The target is an Smr domain-containing protein from Alphaproteobacteria.

Target sequence: MDVSQVFDLNGKGAVEALALVEAALQEQRRDEEVKLWFKFDPPQPGGGETLFQPVGRRLRDAIKHGHAVRAMPAQGGGWIVRLAAKVR

Starting minibinder sequence: NKVKFTKKQKELVEDFLEGLAENGIIDEKLEKELKKVIKKDGKDDNKDKFIKVLKKHKPKNLEEILEAIEMMGDDKEVKKILLEFMKEVMQ

Backbone model:
């Protein structure tokens, strides 16, 4: 699995995690599709909020608006996403 | 009624199920049973078995599974088939 970049979101609340996801999605120059891994562990019993659903919803919006091509639950936890090529 | 996945399609579905399990969306038992159904190469009514396994386990995260399927773009046929399975399970 050739992942261009891994963003470890553990230890972050949903607001911080989504800000990092947003920054990665807005990166200005990509000559080709890039594969990103937004990595986080599943929540522990009694732990904090889960990131799976809020990150997934942001990625769904990115796909809807043409910024991402597809996304998939990551085998190592979190989400794998393929961003569309962005030529300027 | 028979659903035949190519080797590449089976790998995609298995990876998807593993990702769901790693994220706690389905449990390990459900993951393994579904992977077993997918690995069988067109001998049985895999559609009916897949749906029966999902209905038996009654996972509570059906909407999350559906949302993840809707974001799959690797194979349009796989996505369509999985959405059909979920439609029957959720009815």
């Amino acid at each position: 699995m050739d992942v261009s970049q891994v963003f470890d979101l553990n230890g972050k609340g949903a607001v911080e995690a989504l800000a990092l996801v947003e920054a990665a999605l807005q990166e200005q120059r990509r000559d080709e599709e890039v594969k990103l891994w937004f990595k986080f562990d599943p929540p522990q019993p009694g732990g904090g909020e889960t990131l799976f659903q809020p990150v997934g919803r942001r990625l769904r919006d990115a796909i809807k608006h043409g910024h991402a091509v597809r996304a998939m639950p990551a085998q190592g936890g979190g989400w794998i996403v393929r961003l569309a090529a962005k030529v300027r | 009624n028979k659903v035949k996945f190519t080797k590449k399609q089976k790998e995609l579905v298995e990876d998807f199920l593993e990702g769901l399990a790693e994220n706690g969306i389905i449990d390990e038992k459900l993951e393994k049973e579904l992977k077993k159904v997918i690995k069988k190469d067109g001998k049985d009514d895999n559609k009916d078995k897949f749906i029966k396994v999902l209905k038996k386990h009654k996972p509570k995260n059906l909407e999350e599974i559906l949302e993840a399927i809707e974001m799959m773009g690797d194979d349009k046929e796989v996505k369509k088939i999985l959405l059909e399975f979920m439609k029957e399970v959720m009815q």

All structures and effects on binding described here were predicted by computation, and none was measured.

## Trial 1: E18→L

E18, in the binder's first helix, formed a hydrogen bond with target Q75. Replacing it with leucine was expected to hurt binding, so the starting design remained the baseline. Leucine rested against Q75, while binder E22 and N23 lost some packing on the same target loop. The likely cost was the hydrogen bond, which a hydrocarbon side chain cannot make.

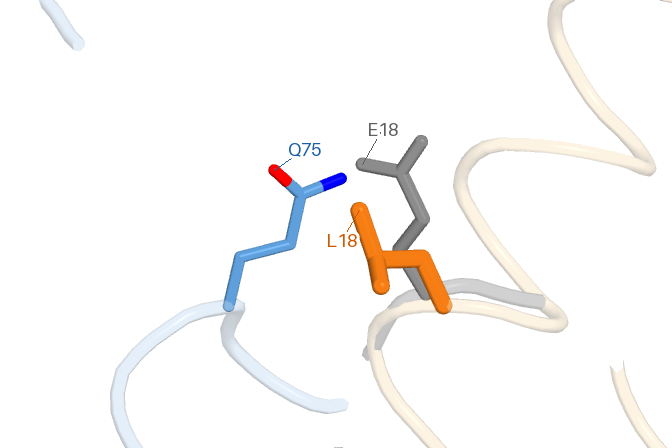
E18→L beside target Q75, with the old side chain in gray, the new one in orange and the target in blue. In every panel, a dashed line is a polar contact in that particular model; some don't hold up in repeat predictions, and the text doesn't count them.

## Trial 2: N23→M

Binder N23, also in helix 1, lay against target F52, G77 and G78 and hydrogen-bonded to the backbone of A74 and G78. Methionine was expected to hurt greatly and was discarded. The variant could not be placed reliably on the target, perhaps because the longer, nonpolar side chain could not replace the amide's bonds.

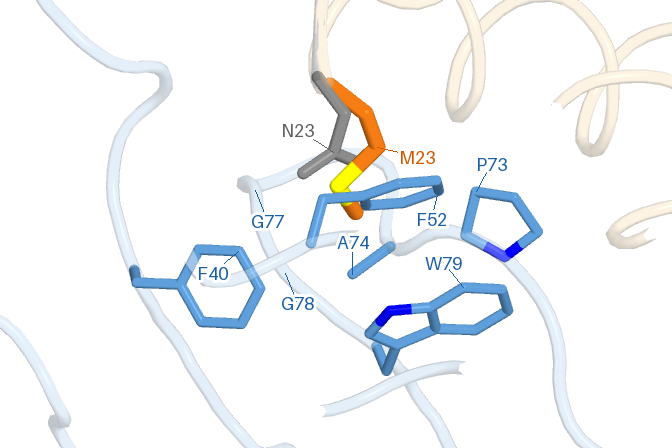
N23→M laid onto the earlier design's pose, near target F52, A74, G77 and G78.

## Trial 3: E22→S

In binder helix 1, E22 touched target loop residues Q75 and G76. The change to serine was expected to help, and it entered the baseline. S22 stayed against Q75 and hydrogen-bonded to its backbone, and binder E18 gained packing on Q75 too. A short polar side chain probably suited this loop better than a long, charged one.

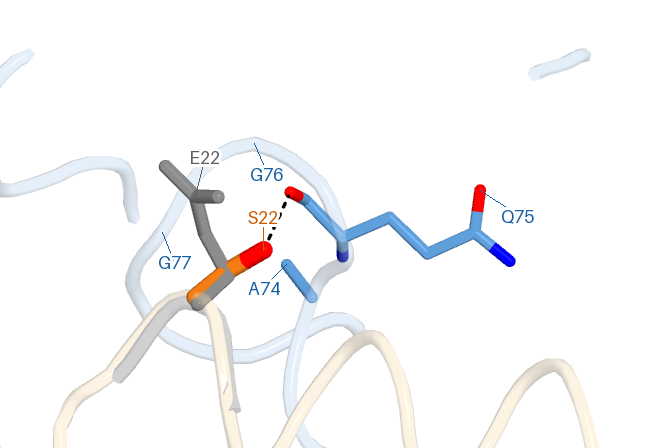
E22→S alongside target residues A74 to G77.

## Trial 4: M71→N

From binder helix 4, M71 reached target G56, L59, R60, I63, A71 and W79, and its backbone hydrogen-bonded to that of A71. Asparagine was expected to make little difference, and methionine stayed. N71 lost L59 but kept most other contacts and formed a hydrogen bond to the G56 backbone. That bond, with new contacts from neighboring binder residues, may have offset the smaller nonpolar surface.

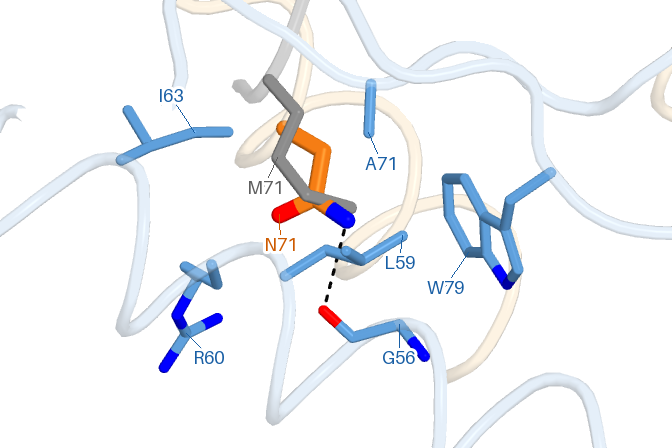
M71→N among target G56, L59, R60, I63, A71 and W79.

## Trial 5: D75→E

D75 sat in a binder loop without any lasting contact with the target. No real change was expected from glutamate, which was not kept. The longer side chain reached target R70, but binder A68 lost touch with target W79, so gain and loss may have cancelled.

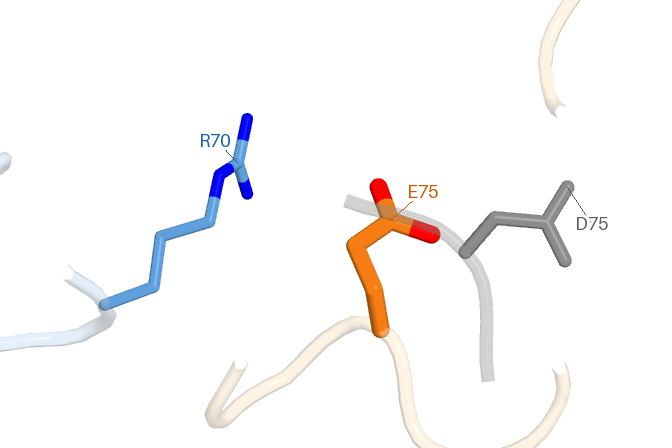
D75→E next to target R70.

## Trial 6: K87→D

This mutation reversed the charge of K87, a residue in binder helix 5 with no stable partner on the target. It was expected neither to help nor to hurt, and the baseline stood. Aspartate found no partner either, and probably lay too far away for its charge to matter.

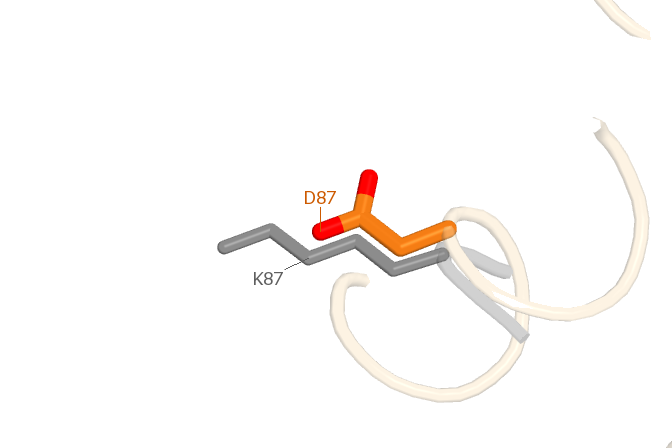
K87→D, with no target residue close enough to draw.

## Trial 7: E64→Q

E64, in binder helix 4, touched target Q53 and hydrogen-bonded to it. With glutamine, expected binding stayed about the same, so the mutation was dropped. Q64 contacted both F52 and Q53 on the target but lacked the hydrogen bond, apparently an even trade.

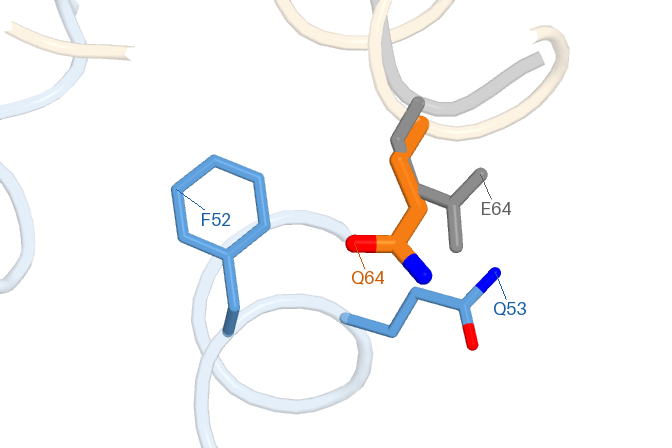
E64→Q beside target F52 and Q53.

## Trial 8: N23→F

Phenylalanine replaced binder N23, which lay beside target F52 and bonded to the backbone of A74 and G78. The mutation was expected to hurt severely and was rejected. No dependable bound arrangement emerged. Although aromatic rings often pack well together, this one probably brought too much bulk to the target loop while leaving its backbone groups unpartnered.

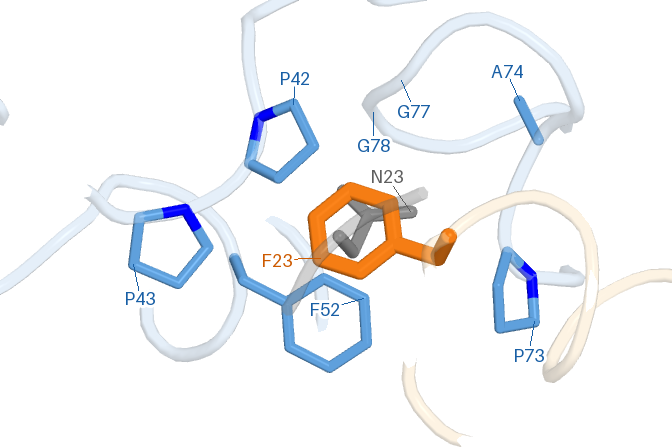
N23→F with nearby target residues, including F52, P73, A74 and G78.

## Trial 9: D15→E

Binder D15, in helix 1, touched target Q75 and shared a hydrogen bond with it. Lengthening it by one carbon had little expected effect, and aspartate was retained. E15 left Q75 and settled against target M72, suggesting that one contact could stand in for the other.

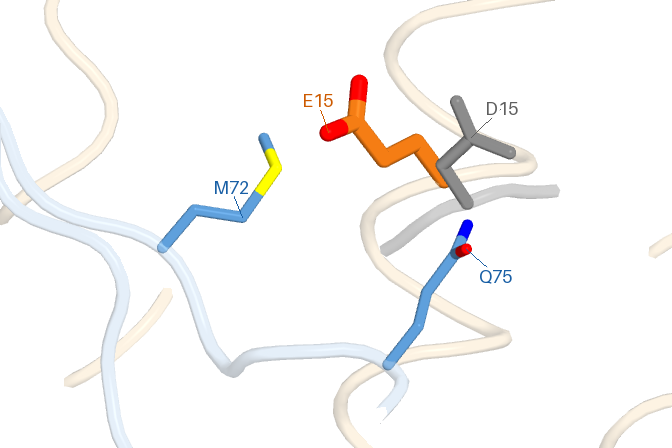
D15→E with target M72 and Q75.

## Trial 10: V3→I

V3 lay in a loop near the binder's N-terminus and made no persistent target contact. Isoleucine was expected to be neutral and was not adopted. It too stayed off the interface, where one extra carbon presumably had little to offer.

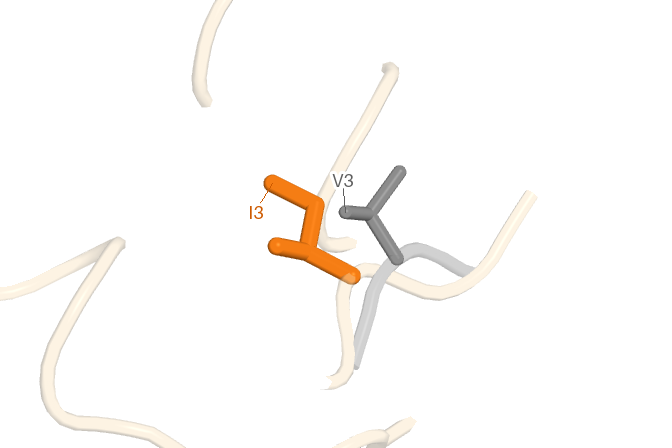
V3→I, with no target residue in drawing range.

## Trial 11: L12→E

In binder helix 1, L12 rested on target M72. Glutamate here was expected to hurt, so leucine remained. E12 only grazed M72. A charged group is costly to pull out of water, which probably made it a poor partner for the nonpolar methionine.

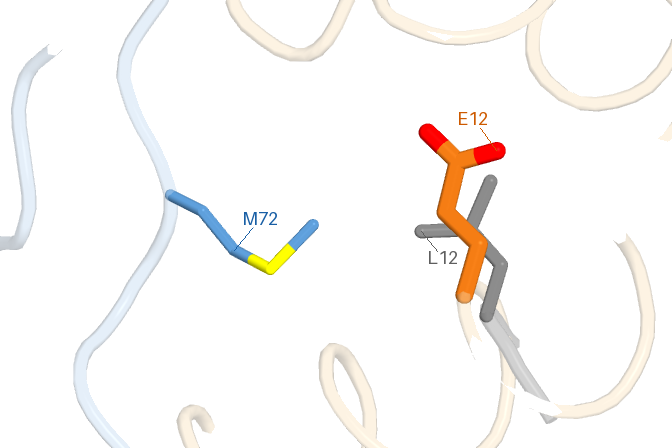
L12→E near target M72.

## Trial 12: E64→A

This mutation cut binder E64, the hydrogen-bond partner of target Q53, back to a methyl group. Alanine was expected to help and joined S22 in the baseline. A64 fitted against target F52 and Q53, binder N61 gained a hydrogen bond to Q53, and binder E67 formed a salt bridge with target R57.

Glutamine had also removed the charge and reached F52, with no expected benefit. Alanine's advantage therefore more likely came from its small size, which may have let its neighbors engage, or from its preference for helices.

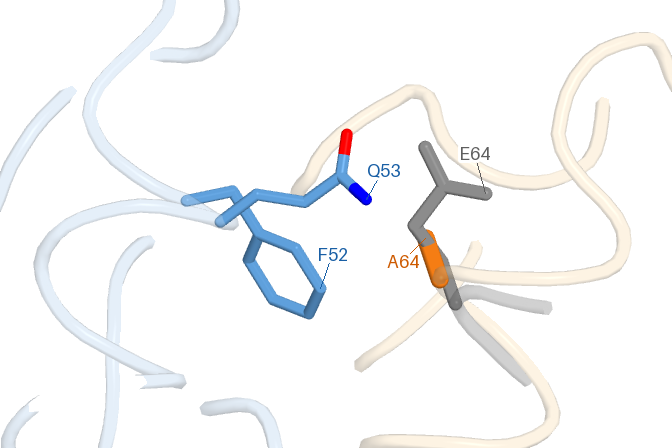
E64→A beside target F52 and Q53.

## Trial 13: K43→G

K43 belonged to a binder loop and had no regular contact with the target. Binding was expected to be essentially unchanged by glycine, and the baseline kept lysine. G43 made no lasting contact either, so the lost charge and added flexibility seemed to matter little.

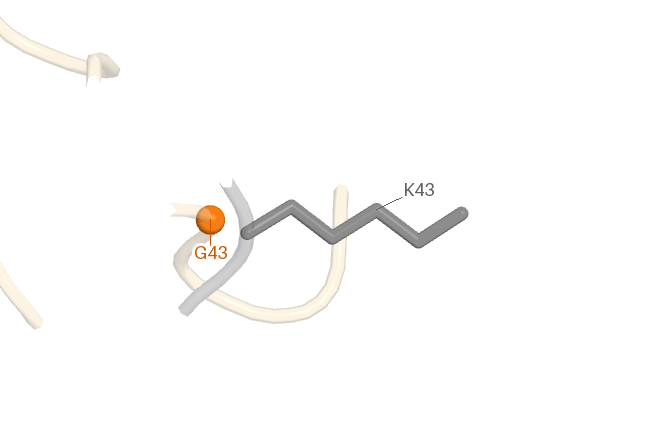
K43→G, with no target residue near enough to show.

## Trial 14: N23→Q

Glutamine extended binder N23 by one carbon while preserving the amide that had bonded to the target backbone at A74 and G78. It was expected to hurt and was set aside. Q23 kept target F52 and the bond to G78, but exchanged A74 for the backbone of D41 and touched F40.

The predicted penalty was smaller than with methionine or phenylalanine. Together, the three variants suggested that the site needed both an amide and asparagine's shorter reach.

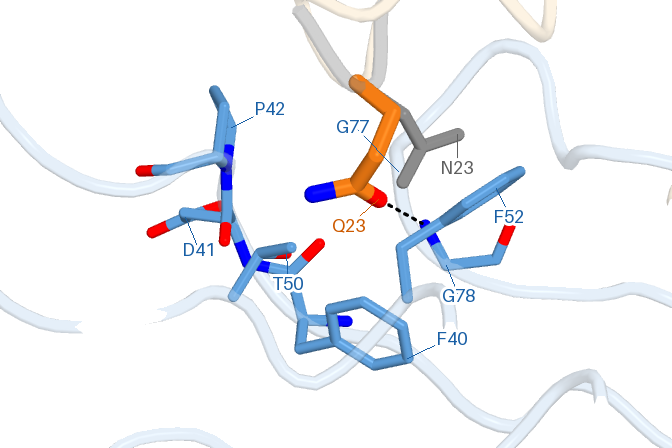
N23→Q among target residues including F40, D41, F52 and G78.

## Trial 15: M71→F

Binder M71 spanned a target helix, at G56, L59, R60 and I63, and the strand residues A71 and W79. An aromatic ring in its place was expected to hurt badly, and the baseline held. F71 retained only G56, R60 and W79, and the backbone bond to target A71 disappeared. Binder N61 and A68 also lost their respective contacts with target Q53 and W79. The broad, rigid ring probably fitted poorly and displaced the surrounding helix.

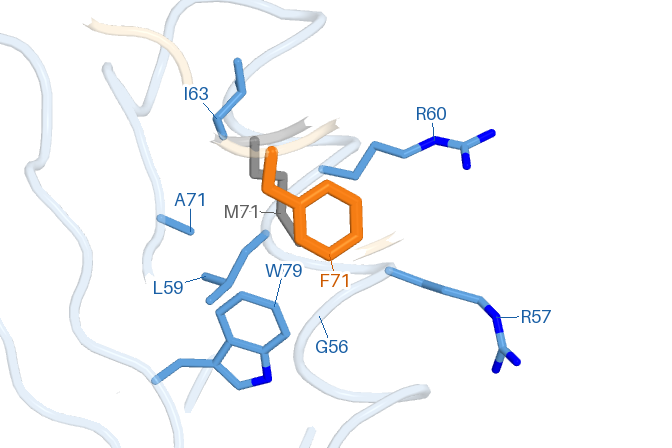
M71→F with target G56, R57, L59, R60, I63, A71 and W79.

## Trial 16: M71→N

Asparagine again replaced binder M71 between the target's helix and strands, now in a baseline carrying A64. The expected effect was negligible, so methionine was kept. As before, N71 gave up target L59, bonded to the G56 backbone and preserved the backbone bond to A71. Set beside phenylalanine, this implied that fit mattered more here than hydrophobicity.

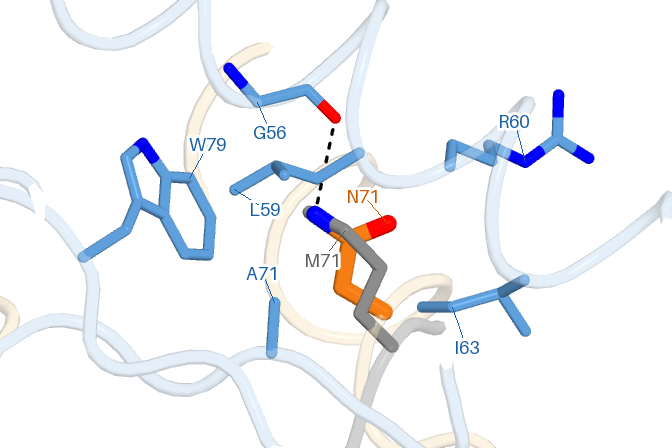
M71→N surrounded by target G56, L59, R60, I63, A71 and W79.

## Trial 17: I25→L

I25, in the binder loop after helix 1, leaned on target F52. Its isomer leucine was expected to leave binding much as it was and was not carried forward. L25 also touched F52, although binder N23 lost its packing against target G78. Either branching pattern seemed able to cover the ring.

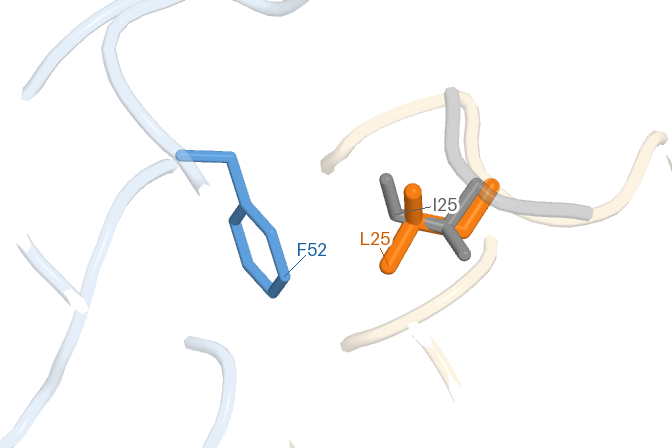
I25→L next to target F52.

## The final design

The best design combined E22→S/E64→A, and together these mutations were expected to help greatly relative to the start.

Final sequence: NKVKFTKKQKELVEDFLEGLASNGIIDEKLEKELKKVIKKDGKDDNKDKFIKVLKKHKPKNLEAILEAIEMMGDDKEVKKILLEFMKEVMQ

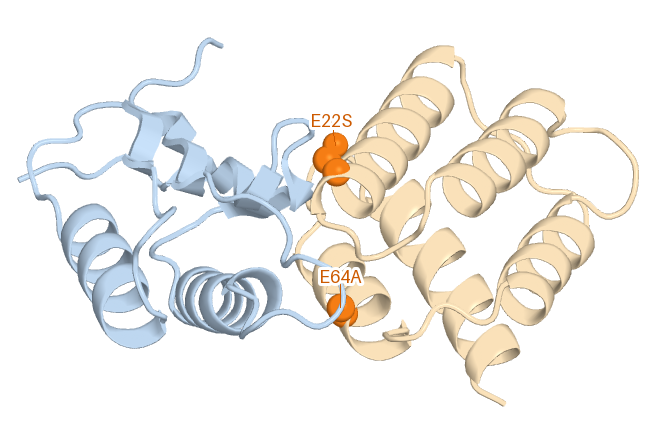
The final complex, with the target in pale blue, the binder in pale orange and the side chains from E22→S/E64→A as orange spheres.

## What the target wants from a binder

Along the target's A74 to G78 segment, the predictions favored short polar side chains that bond to the backbone: asparagine at binder position 23 and serine at 22. Glutamate, hydrogen-bonded to target Q75, was preferred to leucine at binder position 18. Target M72 was better matched by leucine than glutamate at binder position 12, and target F52 accepted isoleucine or leucine at 25. Binder F16, L20 and A68 covered target P73 but were never varied.

In binder helix 4, the predictions favored a small alanine at 64, facing target F52 and Q53, and either methionine or asparagine at 71, both of which preserved the backbone bond to target A71. In the final model, binder E67, E70 and D74 formed salt bridges with target R57, R60 and R70, respectively, though their individual contributions were untested.

The predictions argued most strongly against large nonpolar residues at binder position 23 and a bulky ring at 71. They also disfavored a longer amide at 23, a negative charge at 12 and loss of the hydrogen bond at 18. The mutations away from the interface, at 3, 43 and 87, offered no expected gain.